# Side-chain swaps in a minibinder against a polymerase nucleotidyl transferase domain

## The starting interface

The starting design was a 68-residue helical minibinder directed at a polymerase nucleotidyl transferase domain-containing protein from unclassified Candidatus Omnitrophota.

Target sequence: MAERRIEEAVNLIKGFLERRQIKVERVVIFGSYAKGNYTKDSDIDVGIVSESFEDKDIFQKAEMLKGLNWLLVERVNLPFDIVPISLEEWRQSSSLIVEFIKEGEVLSL

Starting binder sequence: GRWKELLNKLKREVEDLKRKFPEIDELDEIIRDIEELVKEPEDSPGFKERAGAIEKRFQRAAEYLVSQ

Predicted starting complex, target first:
Amino acid sequence: MAERRIEEAVNLIKGFLERRQIKVERVVIFGSYAKGNYTKDSDIDVGIVSESFEDKDIFQKAEMLKGLNWLLVERVNLPFDIVPISLEEWRQSSSLIVEFIKEGEVLSL
Amino acid sequence: GRWKELLNKLKREVEDLKRKFPEIDELDEIIRDIEELVKEPEDSPGFKERAGAIEKRFQRAAEYLVSQ
């Protein structure tokens, strides 16, 4: 049930990013959903790893993703929490959010 | 340790955004919450979860600013 909508959501995310010429290196599901203890009121945490986020501050990354959450609500009716992560940040574990993700269980898609 | 280093790095990023948007009080609240968390041992109950929650608050603040 939710797994099929998650798969559809990941495909929509990849399509959205492709149209904006944002290369996707990795999509990770983390947080309560990845641990299997989410509730129907929980957001689904998704990390997007991309070299396109290199040298971008948090405001610039948010601009690059503007509209993605609305697309996902409209198309799959699921609340996602989308976290943009640069490739260097991911490889070096050089941010708090990457360390948080890597310490927990993740589902790489 | 490592988590406090990453929290202090996050604090600098929040301070940078506060300089660009000095009117946003939520950024001051985030800075204060980081400063309080770094005073606790890294093995305190819920430390990592609270650190992650602070990062998410920062991301949501940035998303809000983009929407304005």
């Amino acid at each position: 049930m939710a797994e099929r909508r998650i798969e559809e959501a990941v495909n929509l995310i990849k399509g959205f990013l492709e149209r904006r010429q944002i290369k996707v290196e990795r999509v990770v599901i983390f947080g309560s959903y990845a641990k299997g203890n989410y509730t129907k009121d929980s957001d689904i945490d998704v990390g997007i790893v991309s070299e396109s986020f290199e040298d971008k501050d948090i405001f610039q990354k948010a601009e690059m993703l503007k509209g993605l959450n609305w697309l996902l609500v409209e198309r799959v009716n699921l609340p996602f929490d989308i976290v943009p992560i640069s490739l260097e940040e991911w490889r070096q574990s050089s941010s708090l959010i990457v360390e948080f993700i890597k310490e927990g269980e993740v589902l790489s898609l | 340790g490592r988590w406090k280093e990453l929290l202090n790095k996050l604090k600098r990023e929040v301070e940078d955004l506060k300089r660009k948007f000095p009117e946003i009080d939520e950024l001051d609240e985030i800075i204060r919450d980081i400063e309080e968390l770094v005073k606790e041992p890294e093995d305190s109950p819920g430390f990592k979860e609270r650190a992650g929650a602070i990062e998410k608050r920062f991301q949501r603040a940035a998303e809000y600013l983009v929407s304005q």

Every structure and every effect on binding described here came from computation, and none was measured in an experiment.

The binder met the target mainly through helices 1 and 3. In helix 1, W3, L6 and L7 covered the target surface around L96, while R2 and K9 hydrogen-bonded to the backbone of the neighbouring target loop. Helix 3 ran from target E103, past the strand residues D45 and D81, to a patch around target I58 and F59. Each variant was built on the best design so far, called the incumbent, and compared with it. All swap positions refer to the binder.

## Both ends of the binding face

The first variant, R to Y at position 2 with Q to W at position 59, was predicted to bind worse. Y2 kept the hydrogen bond to the backbone of target S93. W59 reached target K61, A62 and P84, but gave up the glutamine's contact with target V83 and its bond to the I82 backbone. That exposed strand edge may prefer a polar partner to a large ring.

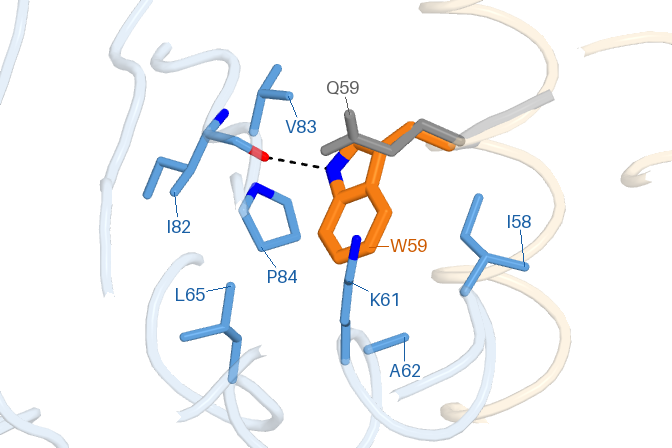
Q to W at position 59 is shown with target I58, K61, A62, I82, V83 and P84, with the old side chain gray, the new one orange and target residues blue. Each close-up shows one of several predicted models, with close polar atoms joined by dashes; the text goes by what most predictions agree on, which may be fewer bonds.

Swapping K to Q at position 20 and V to A at position 66 strengthened predicted binding, and this variant became the incumbent. Q20 replaced a salt bridge to target D57 with a hydrogen bond. A66 still lay against target F59, A62 and E63, though no longer K66. A smaller side chain may have let the helix end settle more comfortably, but neither swap was tested alone.

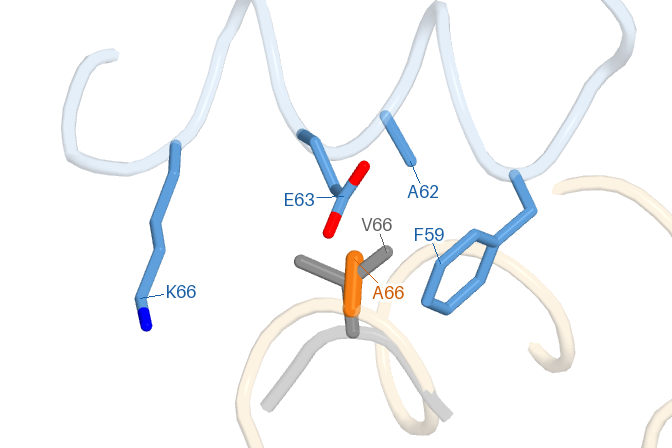
V to A at position 66 is shown with target F59, A62, E63 and K66.

With L to V at position 7 and A to Y at position 51, the design came out far behind in the prediction. Both original residues touched target L96. The shorter V7 lost that contact, and Y51 reached no new partner despite its bulk. Binder L6 also slipped off target L96 and E99, suggesting that the fit around L96 had been disturbed.

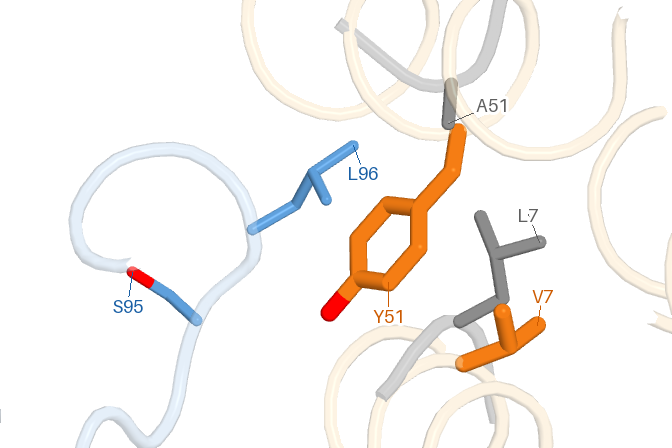
A to Y at position 51 and L to V at position 7 are shown with target S95 and L96.

R to A at position 2 with L to T at position 10 left predicted binding about the same, and the incumbent was retained. A2 lost the bond to the target S93 backbone, whereas T10 rested on target L96, which the leucine had only grazed. The effects may have cancelled, or both may have been small.

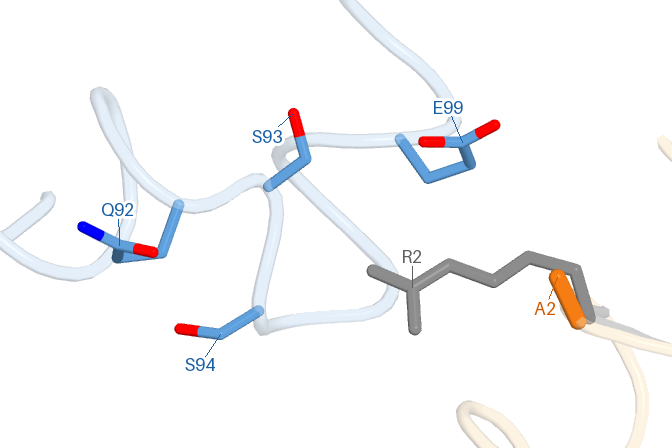
R to A at position 2 is shown with target Q92, S93, S94 and E99.

The variant carrying L to V at position 10 and E to Q at position 63 was predicted to bind better, and both swaps were carried forward. V10 made firm contact with target L96. Binder E63 had sat near the like charge of target D81, and the neutral Q63 instead hydrogen-bonded to the target I82 backbone, so relief of repulsion plausibly contributed. Elsewhere, binder L17 gained target F59, and Q20 lost its bond to target D57.

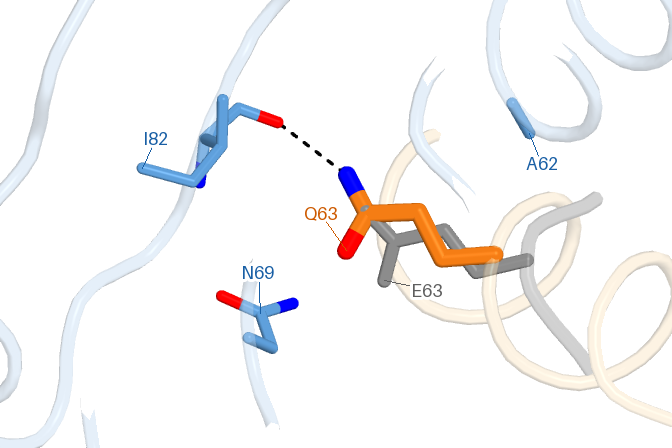
E to Q at position 63 is shown with target A62, N69 and I82.

## The surfaces around target L96 and F59

Predicted binding was much weaker after R to Y at position 2 and A to V at position 62. The model could not place this variant with confidence, so its contacts could not be interpreted. In the incumbent, binder A62 rested on target I58, where a branched side chain might not fit, but that explanation remained conjecture.

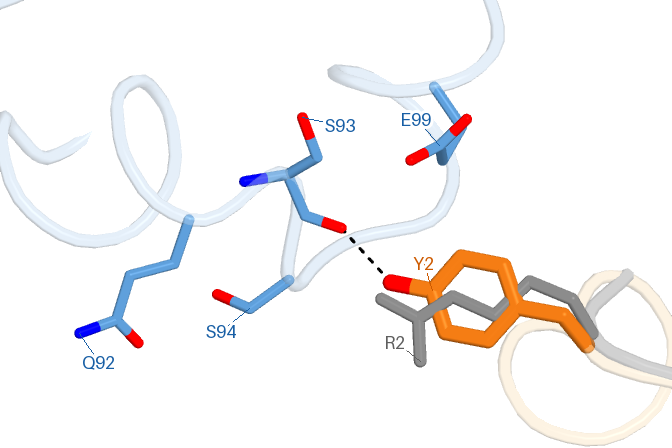
R to Y at position 2 is shown with target Q92, S93, S94 and E99.

W to M at position 3 with A to W at position 66 fell far behind in the prediction. The broad ring of W3 had spanned target L96, E99, F100 and E103, whereas M3 reached only L96. W66 kept the alanine's partners and added a hydrogen bond to target E63. That addition evidently did not compensate, and binder L6 and K9 also lost contacts around the target loop.

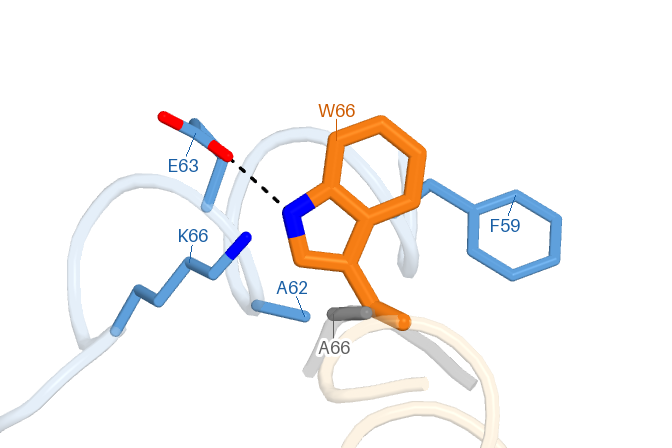
A to W at position 66 is shown with target F59, A62, E63 and K66.

The variant with K to L at position 9 and E to L at position 49 was predicted to bind much worse. Leucine could not replace the lysine's hydrogen bond to the target S94 backbone and found no stable partner. L49, like the glutamate, only brushed target F100. Contacts with target I58, F59 and L96 were lost elsewhere, so the added hydrophobic surface appeared to offer little.

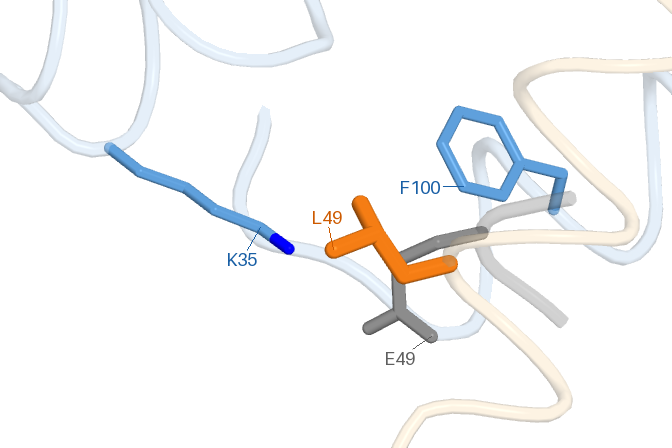
E to L at position 49 is shown with target K35 and F100.

L to W at position 6 together with F to E at position 21 greatly weakened predicted binding. Leucine had fitted against target S95, L96 and E99, but the larger W6 retained only L96, and binder R2 and K9 lost their bonds to the target backbone. E21 abandoned target F59, whose nonpolar ring is a poor match for a carboxylate.

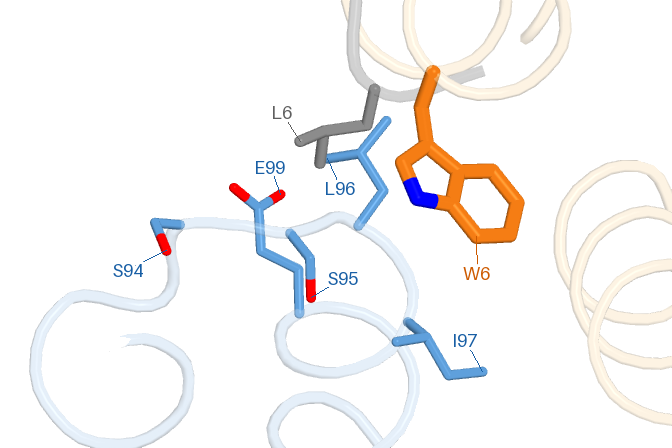
L to W at position 6 is shown with target S94, S95, L96, I97 and E99.

Swapping L to D at position 17 and Q to D at position 63 put the design far behind in the prediction. D17 still touched target F59, but set a charge against its ring. D63 lost the bond to the target I82 backbone and made only glancing contact with target A62. It also restored an acid where glutamate had lain near target D81, which may have added to the cost.

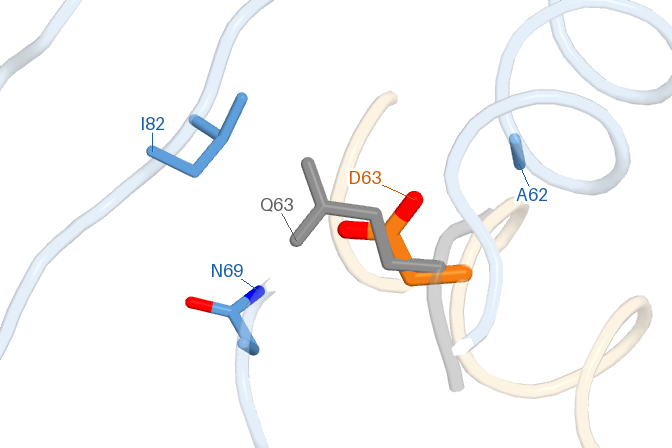
Q to D at position 63 is shown with target A62, N69 and I82.

Predicted binding was also far weaker with L to A at position 6 and L to N at position 7. A6 held none of the leucine's contacts, and N7 scarcely reached target L96. Binder V10 lost L96 too, and W3 lost target F100. New polar contacts formed elsewhere but apparently could not replace the nonpolar cover over L96.

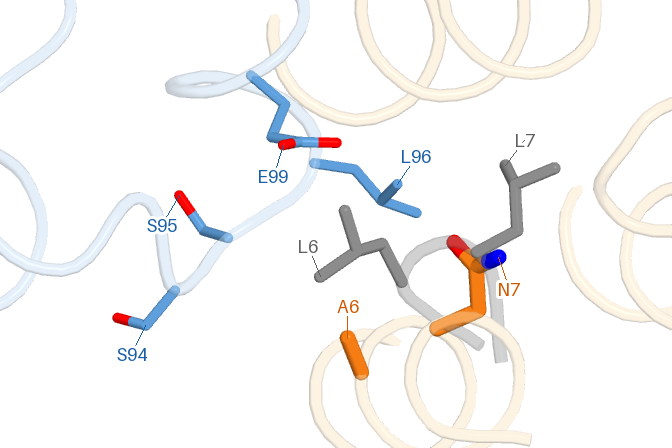
L to A at position 6 and L to N at position 7 are shown with target S94, S95, L96 and E99.

The variant combining W to V at position 3 and E to I at position 55 was predicted to bind far worse. I55 extended the glutamate's contact with target I97 to L96 and F100, but V3 only skimmed a surface that tryptophan had covered broadly. Together with the methionine variant, this suggested that position 3 needed a large, flat side chain.

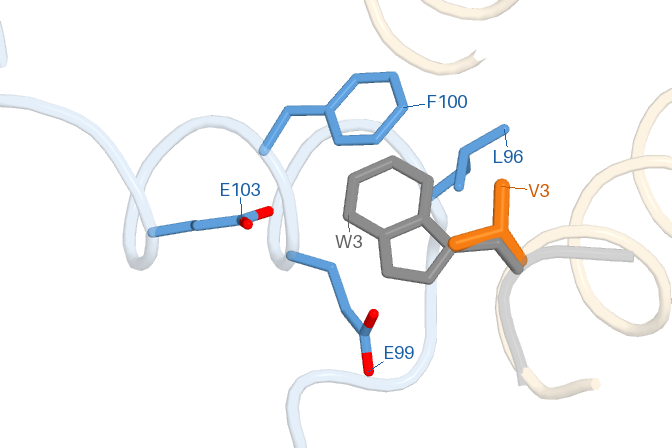
W to V at position 3 is shown with target L96, E99, F100 and E103.

L to S at position 7 with K to Q at position 48 came out behind in the prediction. The small, polar S7 hardly met target L96. Q48 could not form the lysine's salt bridge with target E103 and was left only loosely near it. Either loss could have accounted for the decline.

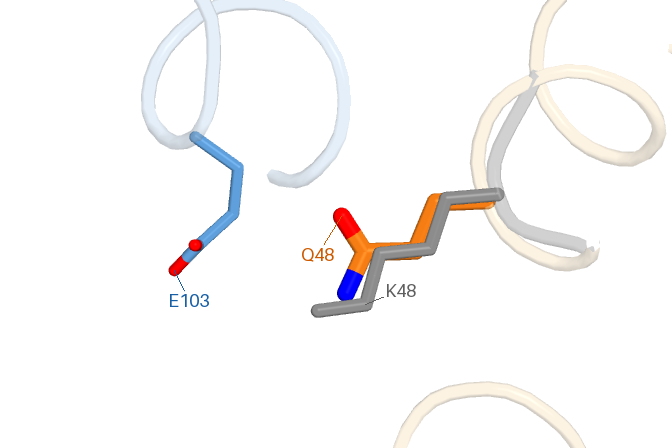
K to Q at position 48 is shown with target E103.

## Helix 3 and the target's strands

With E to Y at position 55 and Q to N at position 59, predicted binding was stronger, and this variant became the incumbent. Y55 offered target I97 an aromatic ring in place of an acid. Q59 had by then touched only target I58, whereas the shorter N59 bonded to the target I82 backbone and lay against V83. Binder K56 gained packing on target D45, and Q63 on target A62, consistent with a better-seated helix.

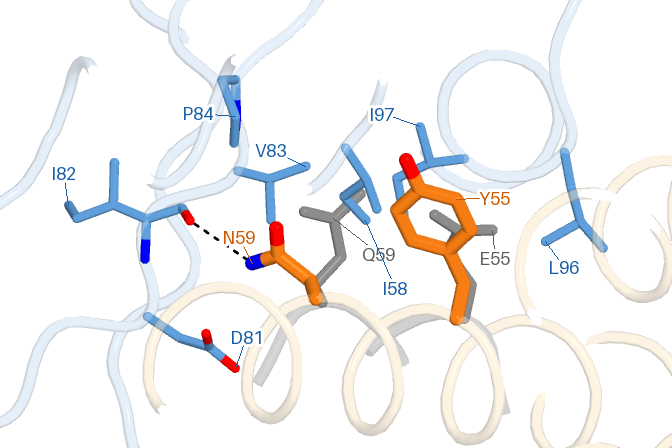
Q to N at position 59 and E to Y at position 55 are shown with target I58, D81, I82, V83, P84, L96 and I97.

F to M at position 21 with N to Q at position 59 was predicted to bind worse. M21 still touched target F59, and Q59 kept the asparagine's contacts while adding target I58, so the swapped residues' own contacts did not explain the result. However, binder K56 lost its packing on target D45, and Q63 lost target A62 and a hydrogen bond to N69. The longer amide may have shifted the helix.

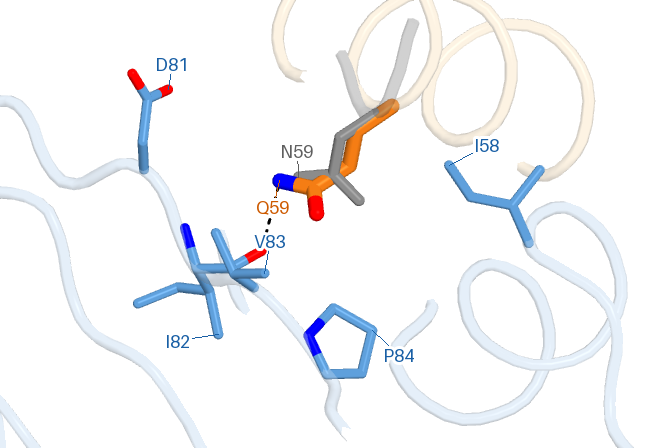
N to Q at position 59 is shown with target I58, D81, I82, V83 and P84.

Predicted binding dropped sharply with K to E at position 56 and A to L at position 62. The lysine's salt bridge to target D45 gave way to an acid facing both D45 and D81, a likely source of repulsion. L62 touched only target I58, as alanine had, while binder Q63 and L65 lost contacts, possibly through crowding.

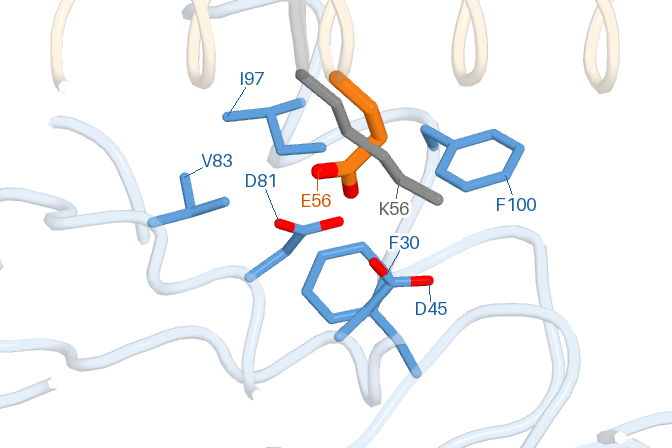
K to E at position 56 is shown with target F30, D45, D81, V83, I97 and F100.

The variant with K to V at position 48 and A to Y at position 66 finished far behind in the prediction. V48 traded the salt bridge with target E103 for contact with F100. Y66 additionally reached target K66, but binder L65 lost target F59 and Q63 lost target N69. As with tryptophan, a ring at position 66 may have been too bulky.

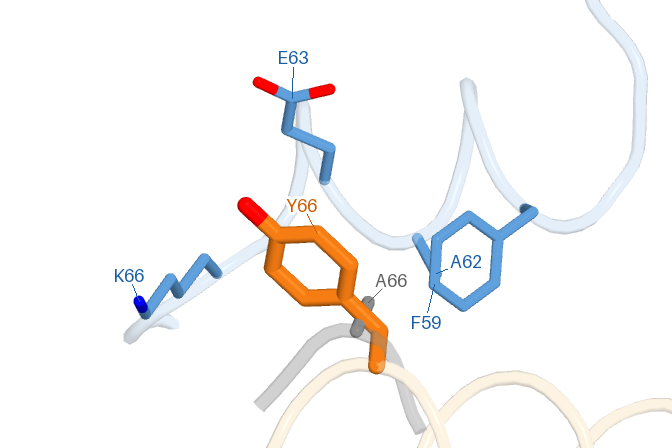
A to Y at position 66 is shown with target F59, A62, E63 and K66.

F to I at position 21 with N to R at position 59 gave weaker predicted binding. I21 remained on target F59, though without an aromatic face. R59 kept the bond to the target I82 backbone and added a salt bridge to D81, and binder K56 and R60 formed further ones. Binder Q63, however, lost target A62 and its own bond to I82, suggesting that added charge pairs did not make up for a poorer fit.

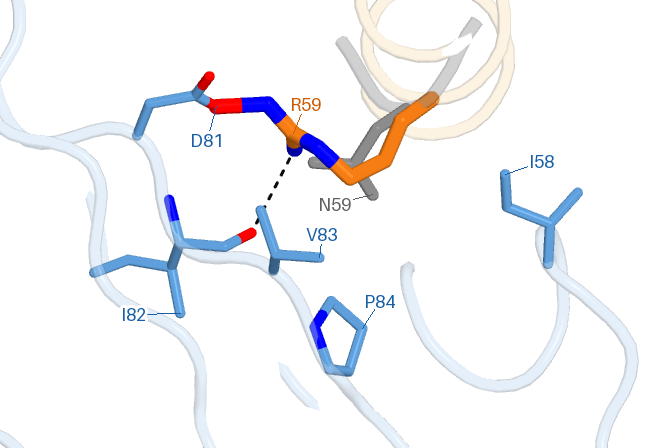
N to R at position 59 is shown with target I58, D81, I82, V83 and P84.

## The resulting interface

The best design overall carried L to V at position 10, K to Q at position 20, E to Y at position 55, Q to N at position 59, E to Q at position 63 and V to A at position 66. It was predicted to bind far better than the starting design, and its interface was modelled with confidence.

Final binder sequence: GRWKELLNKVKREVEDLKRQFPEIDELDEIIRDIEELVKEPEDSPGFKERAGAIYKRFNRAAQYLASQ

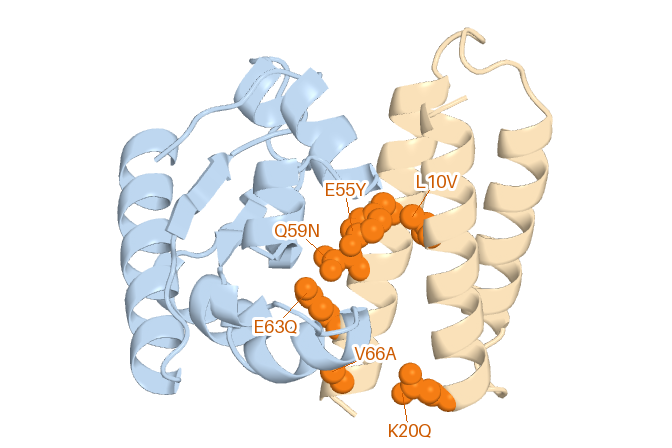
The whole final complex is shown with the target pale blue, the binder pale orange and the side chains that differ from the start as orange spheres.

Because swaps came in pairs, preferences at single positions remained inferences. Around target L96, the predictions favored close nonpolar cover from the binder: tryptophan at position 3, leucines at 6 and 7, valine at 10 and a small residue at 51, with tyrosine at 55 against target I97. At the target I58 and F59 patch, they favored leucine at 17, phenylalanine at 21 and alanines at 62 and 66.

Between these patches, the predictions favored neutral amides facing the target I82 backbone, namely asparagine at 59 and glutamine at 63. They also favored keeping lysines at 9, 48 and 56, paired with the target S94 backbone, E103 and D45, respectively. They disfavored acids near target D45, D81 or F59, smaller residues at positions 3, 6 and 7, and added bulk at 6, 51, 59, 62 and 66, even where a larger side chain reached more of the target.